On a β-strand surface where serines and threonines lie among hydrophobic side chains, a binder has to cover the nonpolar patches without leaving polar groups short of hydrogen bonds. This is the problem posed by side tail fibre repeat 2 of bacteriophage lambda Stf, approached here with a 77-residue, three-helix minibinder. All structures and outcomes below are computed from a structural model, so they are plausible predictions that no measurement has confirmed.

Target sequence: MPTNYKVLGQSNPAATTATTLYTVPSATQAVVSTIVIANLTSTSATFRIAVRVAGATLANSQYVAYDITVGASDSTALTLGVTLGATDVITVYASTANLTFTAFGSEIS

Starting binder: SDTAREEFNEFLQALARMAQQANNNGGSKEFTLEELKEFADELEKLAKSGSKRLSRAAKTLLEEVEAQMEIQERQEQ

The predicted pose of the binder on its target:
């Protein structure tokens, strides 16, 4: 029996490259419950996560995480519990090409 | 450990592959209650076997999965 819970998006961005993790579809609200960041290598790295309302140009006011460290071969989970409206964007950034971001949550349309 | 980390990453990749496959078919993959129960079991094992930080990440996701299971079970009463 299905629930509303799913993977909203997954990304392994290129180093130092702001990359879209998830865009809320039209006529949809999304609850982003958790973003898991996994470091695929033995070298520590940093990440950024921005929530861009209506896909607005990336700006410092949008960051919910900025240059946070994820240790070598480790993972970090951030519980957000944020509700996003249609066209809102989650953008991620990693200091290396070796971080994977996975967003979990629900969509209501 | 490296094994627990690899298993957690493979778990995450498997979930992402399910979502991508549904998107390729013009839909989306919403997890069933049965799938959430399976994920909770796997996350519990990973939380016990991993490094301190990995265990915390697995427990954080487990708590969210369990919350979703509880919501669904109440709706099905």
């Amino acid at each position: 029996m299905p629930t509303n819970y799913k993977v909203l998006g997954q990304s392994n961005p290129a180093a130092t490259t702001a990359t879209t993790l998830y865009t809320v579809p039209s006529a949809t609200q999304a609850v982003v419950s958790t973003i898991v960041i996994a470091n695929l290598t033995s070298t520590s790295a940093t990440f950024r996560i921005a929530v861009r309302v209506a896909g607005a140009t990336l700006a410092n006011s949008q960051y919910v995480a900025y240059d946070i460290t994820v240790g070598a071969s480790d993972s970090t989970a951030l519980t957000l519990g944020v509700t996003l409206g249609a066209t809102d964007v989650i953008t991620v950034y990693a200091s290396t090409a070796n971080l994977t971001f996975t967003a979990f949550g629900s969509e209501i349309s | 450990s490296d094994t627990a980390r690899e298993e957690f990453n493979e778990f995450l990749q498997a979930l992402a592959r399910m979502a991508q496959q549904a998107n390729n078919n013009g839909g989306s993959k919403e997890f069933t209650l049965e799938e959430l129960k399976e994920f909770a079991d796997e996350l519990e094992k990973l939380a016990k076997s991993g490094s301190k930080r990995l265990s915390r990440a697995a427990k954080t996701l487990l708590e969210e999965v369990e919350a979703q299971m509880e919501i669904q079970e109440r709706q099905e009463q």

Each variant edits the incumbent, the best binder so far. Residues of Stf are marked as the target's, and all others belong to the binder.

## Variant 1: S51N+Q72R

Loop residue S51 grazes target D74, and Q72 in helix 3 rests on target T3. The variant ranks lower than the starting design. It has no reliable pose, so contacts cannot explain the drop or assign it to either edit.

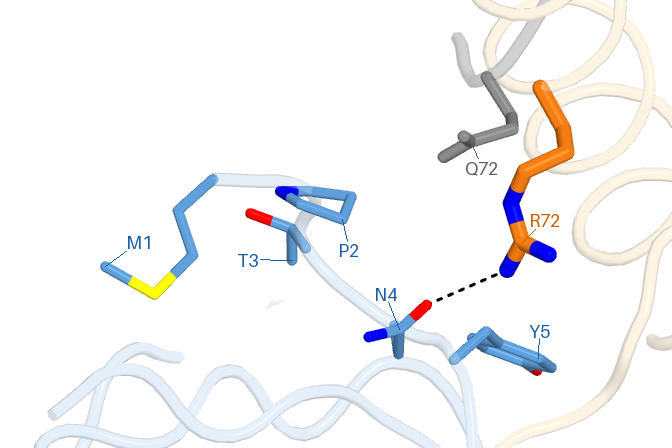
Q72R near target M1 to Y5, with the old side chain in gray, the new one in orange and target residues in blue. In every panel, a dashed line is a polar contact in that particular model; a bond that most other predictions lack is treated as absent in the text.

## Variant 2: N9M+L36M

In helix 1, N9 brushes target A38, L40 and S75, while L36 in helix 2 lies against target T3. The predicted effect is positive, and this becomes the incumbent. M9 makes no lasting contact, but M36 reaches target Y5 as well as T3. F8 also shifts from target V36 and S75 to A38, S73 and D74. Flexible methionine may suit the aromatic ring, though neither edit is tested alone.

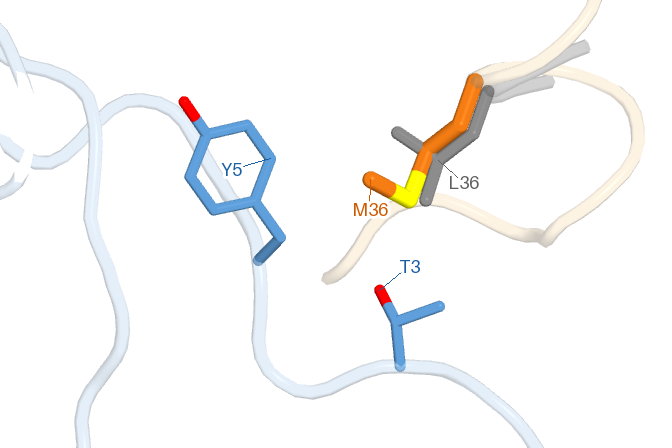
L36M beside target T3 and Y5.

## Variant 3: F8Y+L12M+M36R

F8 sits on target A38, S73 and D74, its helix 1 neighbour L12 on target L40, and M36 on target T3 and Y5. This combination ranks far lower than the incumbent and cannot be placed with confidence. Burying a new hydroxyl or charge could be costly, as could the longer side chain at position 12.

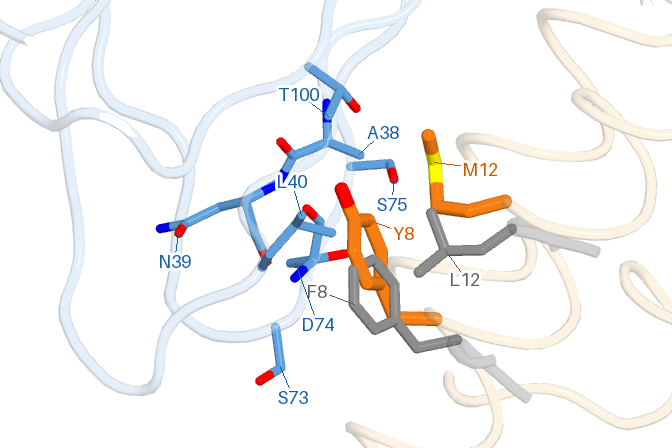
F8Y+L12M laid onto the earlier design's pose, near target A38, L40, S73 and D74.

## Variant 4: A19K+K29Q

A19 in helix 1 lightly contacts target V7 and Q10, and loop residue K29 just reaches target K6. The pair is predicted to diminish binding. Yet K19 leans on target V7 and hydrogen-bonds to its backbone, and Q29 bonds to target K6. F8 slips back to its starting contacts, which may outweigh these additions.

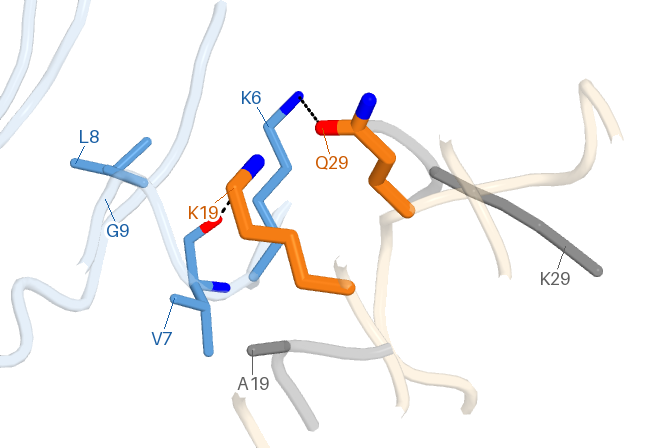
A19K+K29Q near target K6 and V7, with the old binder laid onto the new pose.

## Variant 5: L12V+R53N+Q72R

L12 contacts target L40. In helix 3, R53 forms a salt bridge with target D74, and Q72 meets target T3. The variant ranks higher, so all three edits carry forward. V12 keeps target L40, N53 hydrogen-bonds to target D74, and R72 only skims target T3 and Y5. F8 gains target L40 and L15 gains target V36, although F31 loses its backbone bond to target T3.

Shorter side chains at 12 and 53 may let the helices settle closer. The presence of Q72R here also suggests that S51N, or the different background, accounts for variant 1.

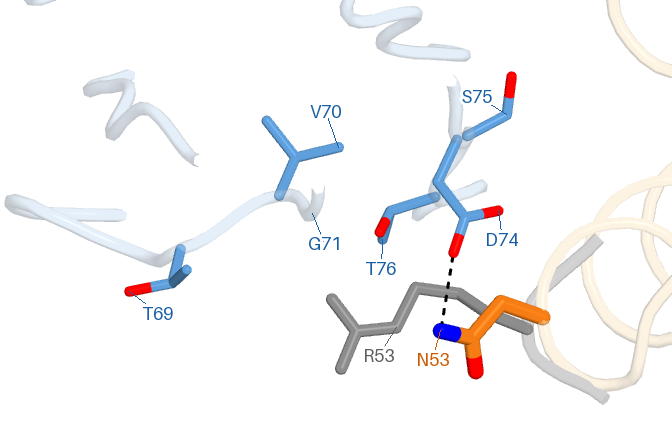
R53N beside target D74, S75 and T76.

## Variant 6: F8I+A57K

F8 now nestles among target A38, N39, L40, S73 and D74, and A57 in helix 3 faces target S75. The predicted effect is strongly negative, and no dependable pose emerges. Isoleucine may fail to fill the ring's space, or lysine may crowd the target strand.

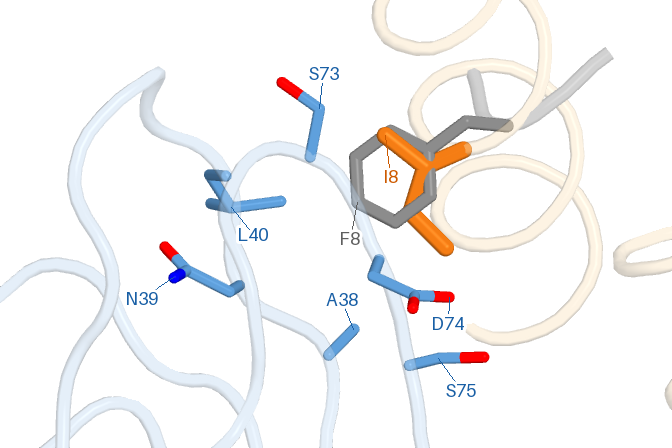
F8I among target A38 to L40 and S73 to S75.

## Variant 7: F31Y+F39Y+E64F

Loop residue F31 pairs its backbone with target Y5 and also touches target K6, V7 and F104. F39 in helix 2 meets target F104, while E64 in helix 3 hydrogen-bonds to target Y5, S33 and T34. Together the edits are predicted to diminish binding sharply, and the pose is uncertain. Phenylalanine cannot replace glutamate's hydrogen bonds, and the tyrosines may push hydroxyls into a nonpolar patch.

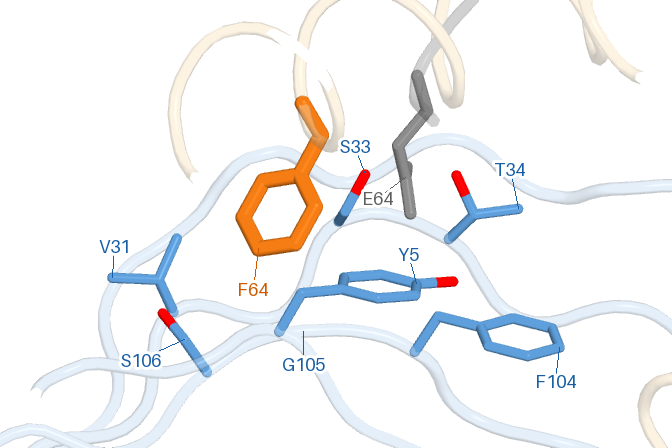
E64F near target Y5, S33, T34 and F104.

## Variant 8: F31L+A57G+I71T

F31 covers target Y5 to V7 and F104, A57 meets target S75, and I71 in helix 3 grazes target T3. The result ranks far lower, with no trustworthy placement. Possible causes are lost aromatic packing at 31 and a helix loosened by glycine.

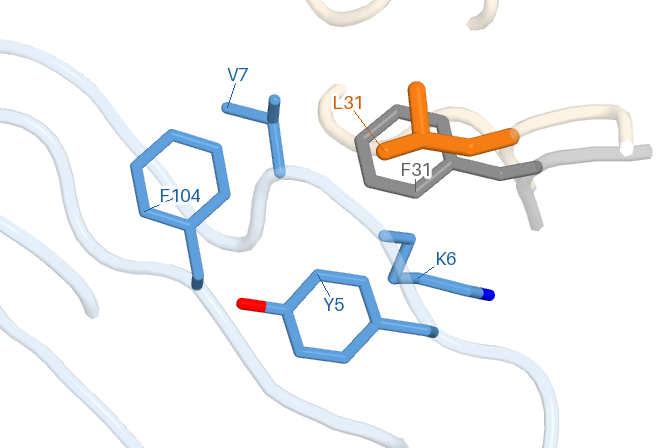
F31L against target Y5, K6, V7 and F104.

## Variant 9: F11L+E64D+Q75N

F11 in helix 1 lies over target V36 and S75, and E64 bonds to target Y5, S33 and T34. Near the end of helix 3, Q75 touches target P2 and bonds to the backbone of target M1. The predicted effect is large and negative. D64 keeps glutamate's partners, but L11 has no stable contact, N75 only brushes target T3, and F8 leaves target A38 to L40. Lost packing along helix 1 seems a likelier cause than the shorter acid.

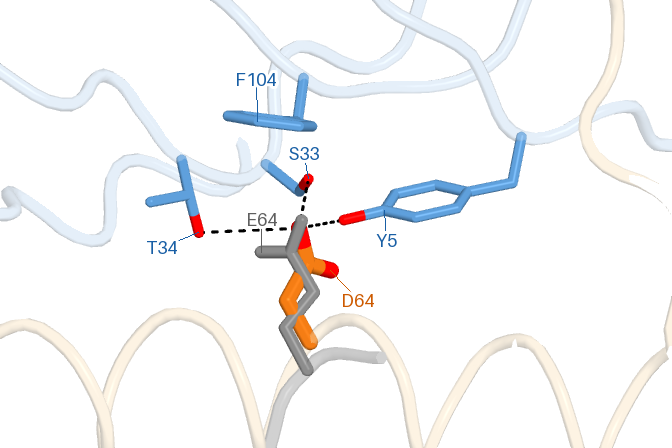
E64D beside target Y5, S33 and T34.

## Variant 10: E30Y+L61F

Loop residue E30 lies against target N4, and L61 in helix 3 against target T34 and F104. This variant ranks far below the incumbent, and its binding mode is unresolved. A rigid ring may be too bulky for leucine's place, although E30Y could contribute.

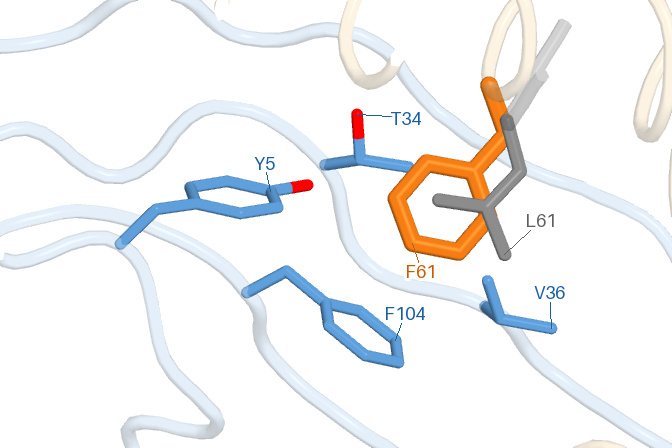
L61F near target Y5, T34, V36 and F104.

## Variant 11: V12M+A57Y

V12 adjoins target L40, and A57 adjoins target S75. Enlarging both is predicted to diminish binding greatly and leaves no reliable pose. Crowding would fit this result along with variants 3 and 6, though none isolates either position.

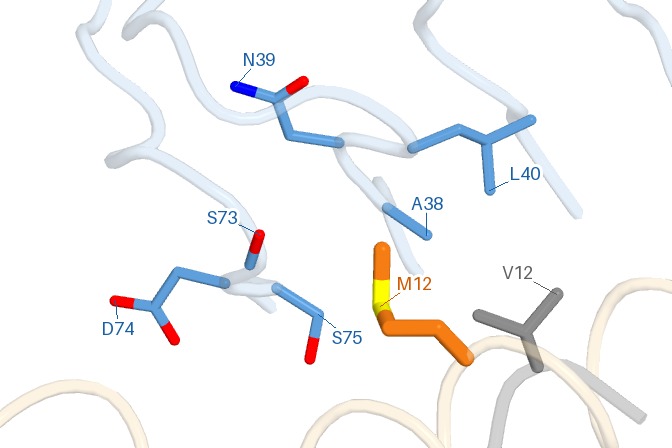
V12M near target A38, L40 and S73.

## Variant 12: S28D+E64D

Loop residue S28 makes a backbone hydrogen bond to target K6, and E64 engages target Y5, S33 and T34. The ranking is essentially unchanged, and the incumbent stays. D28 has no persistent contact, while D64 again preserves the hydrogen bonds. Either acid appears to serve at 64, which points toward F11L or Q75N as the cause in variant 9.

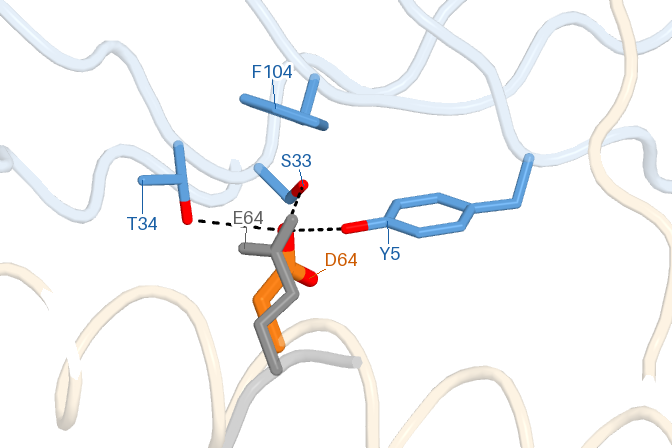
E64D with target Y5, S33, T34 and F104.

## Variant 13: K29G+E30T+Q68H

In the loop, K29 skims target K6 and E30 contacts target N4, while Q68 in helix 3 rests on target Y5. These edits are predicted to boost binding, and they pass into the incumbent. T30 and H68 keep the same partners, G29 grazes target Y5 and K6, and A57 loses its contact with target S75. The contacts do not explain the gain, though glycine may ease the loop's turn and threonine may favor its extended stretch.

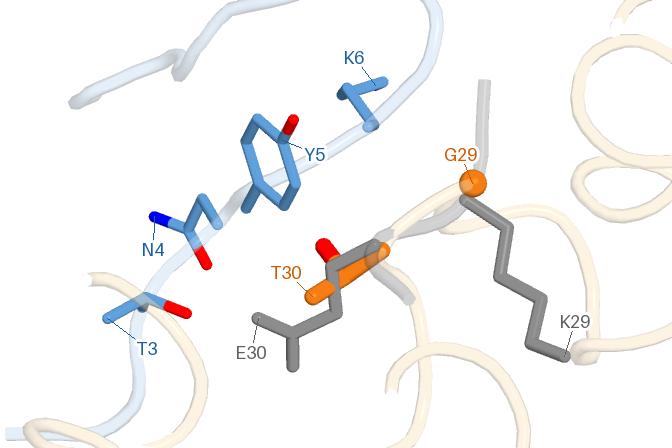
K29G+E30T alongside target T3 to K6.

## Variant 14: A22Q+T60I+Q75E

A22 in helix 1 has no regular partner on the target. In helix 3, T60 touches target A77 and Q75 touches target P2. The predicted effect is neutral, so the edits are not kept. Q22 reaches target K6 and V7, bonding to the latter's backbone, I60 stays on target A77, and E75 adds a bond to the backbone of target T3. Such peripheral bonds may merely replace bonds to water.

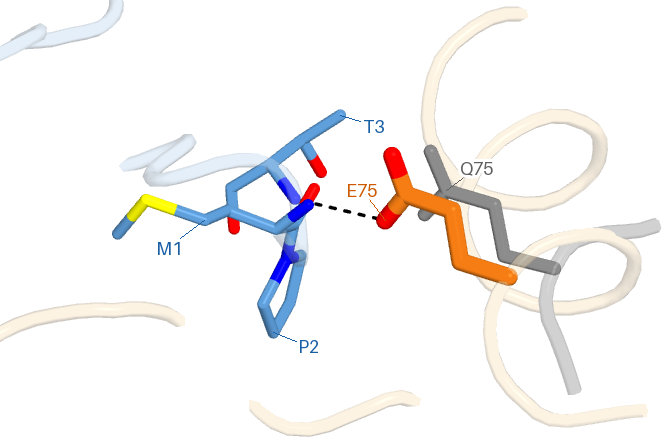
Q75E near target M1, P2 and T3.

## Variant 15: A16L+E64K

A16 in helix 1 makes glancing contact with target Q10, and E64 bonds to target Y5, S33 and T34. The pair ranks far lower and yields no convincing pose. Lysine reverses the charge and cannot accept hydrogen bonds as either acid does, a plausible cause, but added bulk at 16 may also matter.

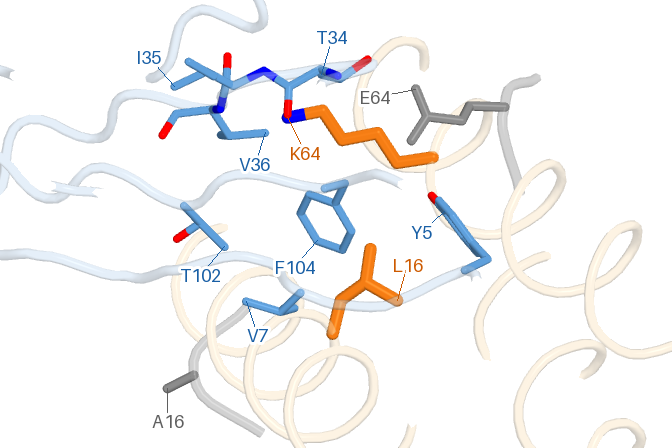
A16L+E64K laid onto the earlier design's pose, near target Y5, V7, T34 and F104.

## Variant 16: F11L+V12S+A16L

Along helix 1, F11 covers target V36 and S75, V12 meets target L40, and A16 just reaches target Q10. A steep loss of binding is predicted, and the binder's position is unclear. Less nonpolar surface at 11 and 12 could be responsible. F11L and A16L each recur from a much lower-ranked variant, so both remain suspect.

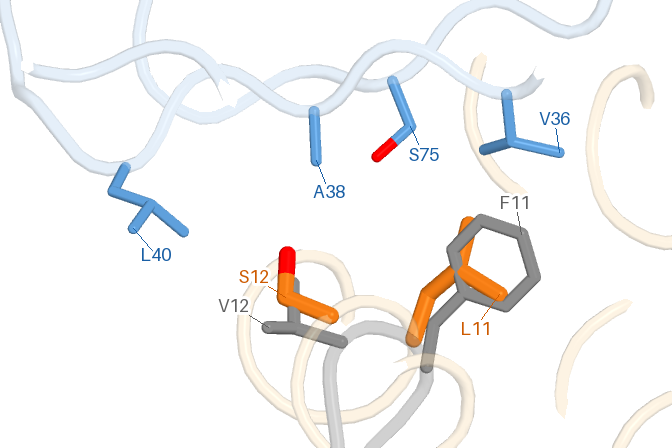
F11L+V12S beside target V36, A38, L40 and S75.

## Variant 17: L15A+L54F

L15 in helix 1 presses on target V36 and F104, and L54 in helix 3 brushes target D74. The predicted effect is strongly negative. A15 only grazes target V7 and F104, and F54 scarcely reaches target S75. F8 also loses target N39 and L40, and R5 its hydrogen bond to target S73. Trimming L15 probably leaves a gap that F54 does not make up for.

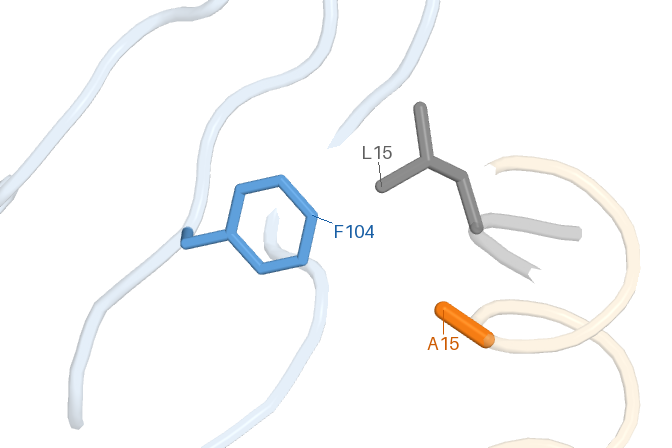
L15A beside target F104, with the old binder laid onto the new pose.

## The final design

Variant 13 is the overall best. It carries N9M+L12V+K29G+E30T+L36M+R53N+Q68H+Q72R, ranks far higher than the start, and has a confidently predicted interface.

Final binder: SDTAREEFMEFVQALARMAQQANNNGGSGTFTLEEMKEFADELEKLAKSGSKNLSRAAKTLLEEVEAHMEIRERQEQ

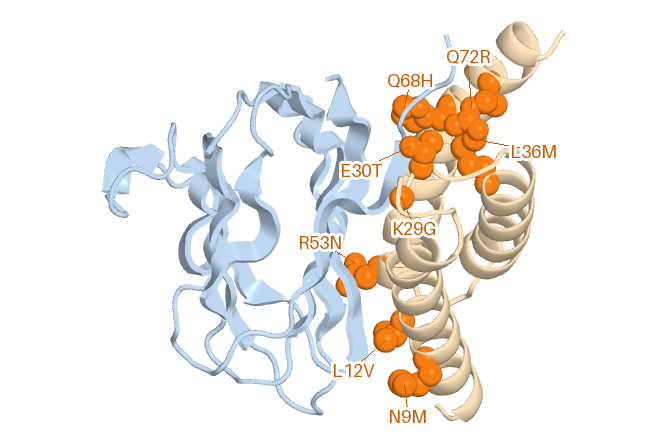
The final complex, with the target in pale blue, the binder in pale orange and side chains that differ from the start as orange spheres.

## What this target wants

The predictions favor a broad hydrophobic face on the binder: aromatic F8 among target A38 to L40, S73 and D74, F11 over target V36, and leucines 15 and 61 on target V36 and F104. F31 and F39 add rings against target F104, with the F31 backbone paired to target Y5. M36, V65 and H68 surround that tyrosine.

For the polar groups, the predictions favor an acid at 64, either glutamate or aspartate, facing target Y5, S33 and T34. Neutral N53 appears sufficient for target D74. Compact residues seem to suit the close approaches, with valine at 12 and alanine at 16 and 57.

Because every variant combines edits, these preferences are inferences. The predictions argue against shrinking or hydroxylating the central phenylalanines, trimming L15, enlarging positions 12, 16, 57 or 61, placing serine at 12 or glycine at 57, and removing the acid at 64. Variants that add hydrogen bonds at the rim show no predicted gain, so the central packing takes priority.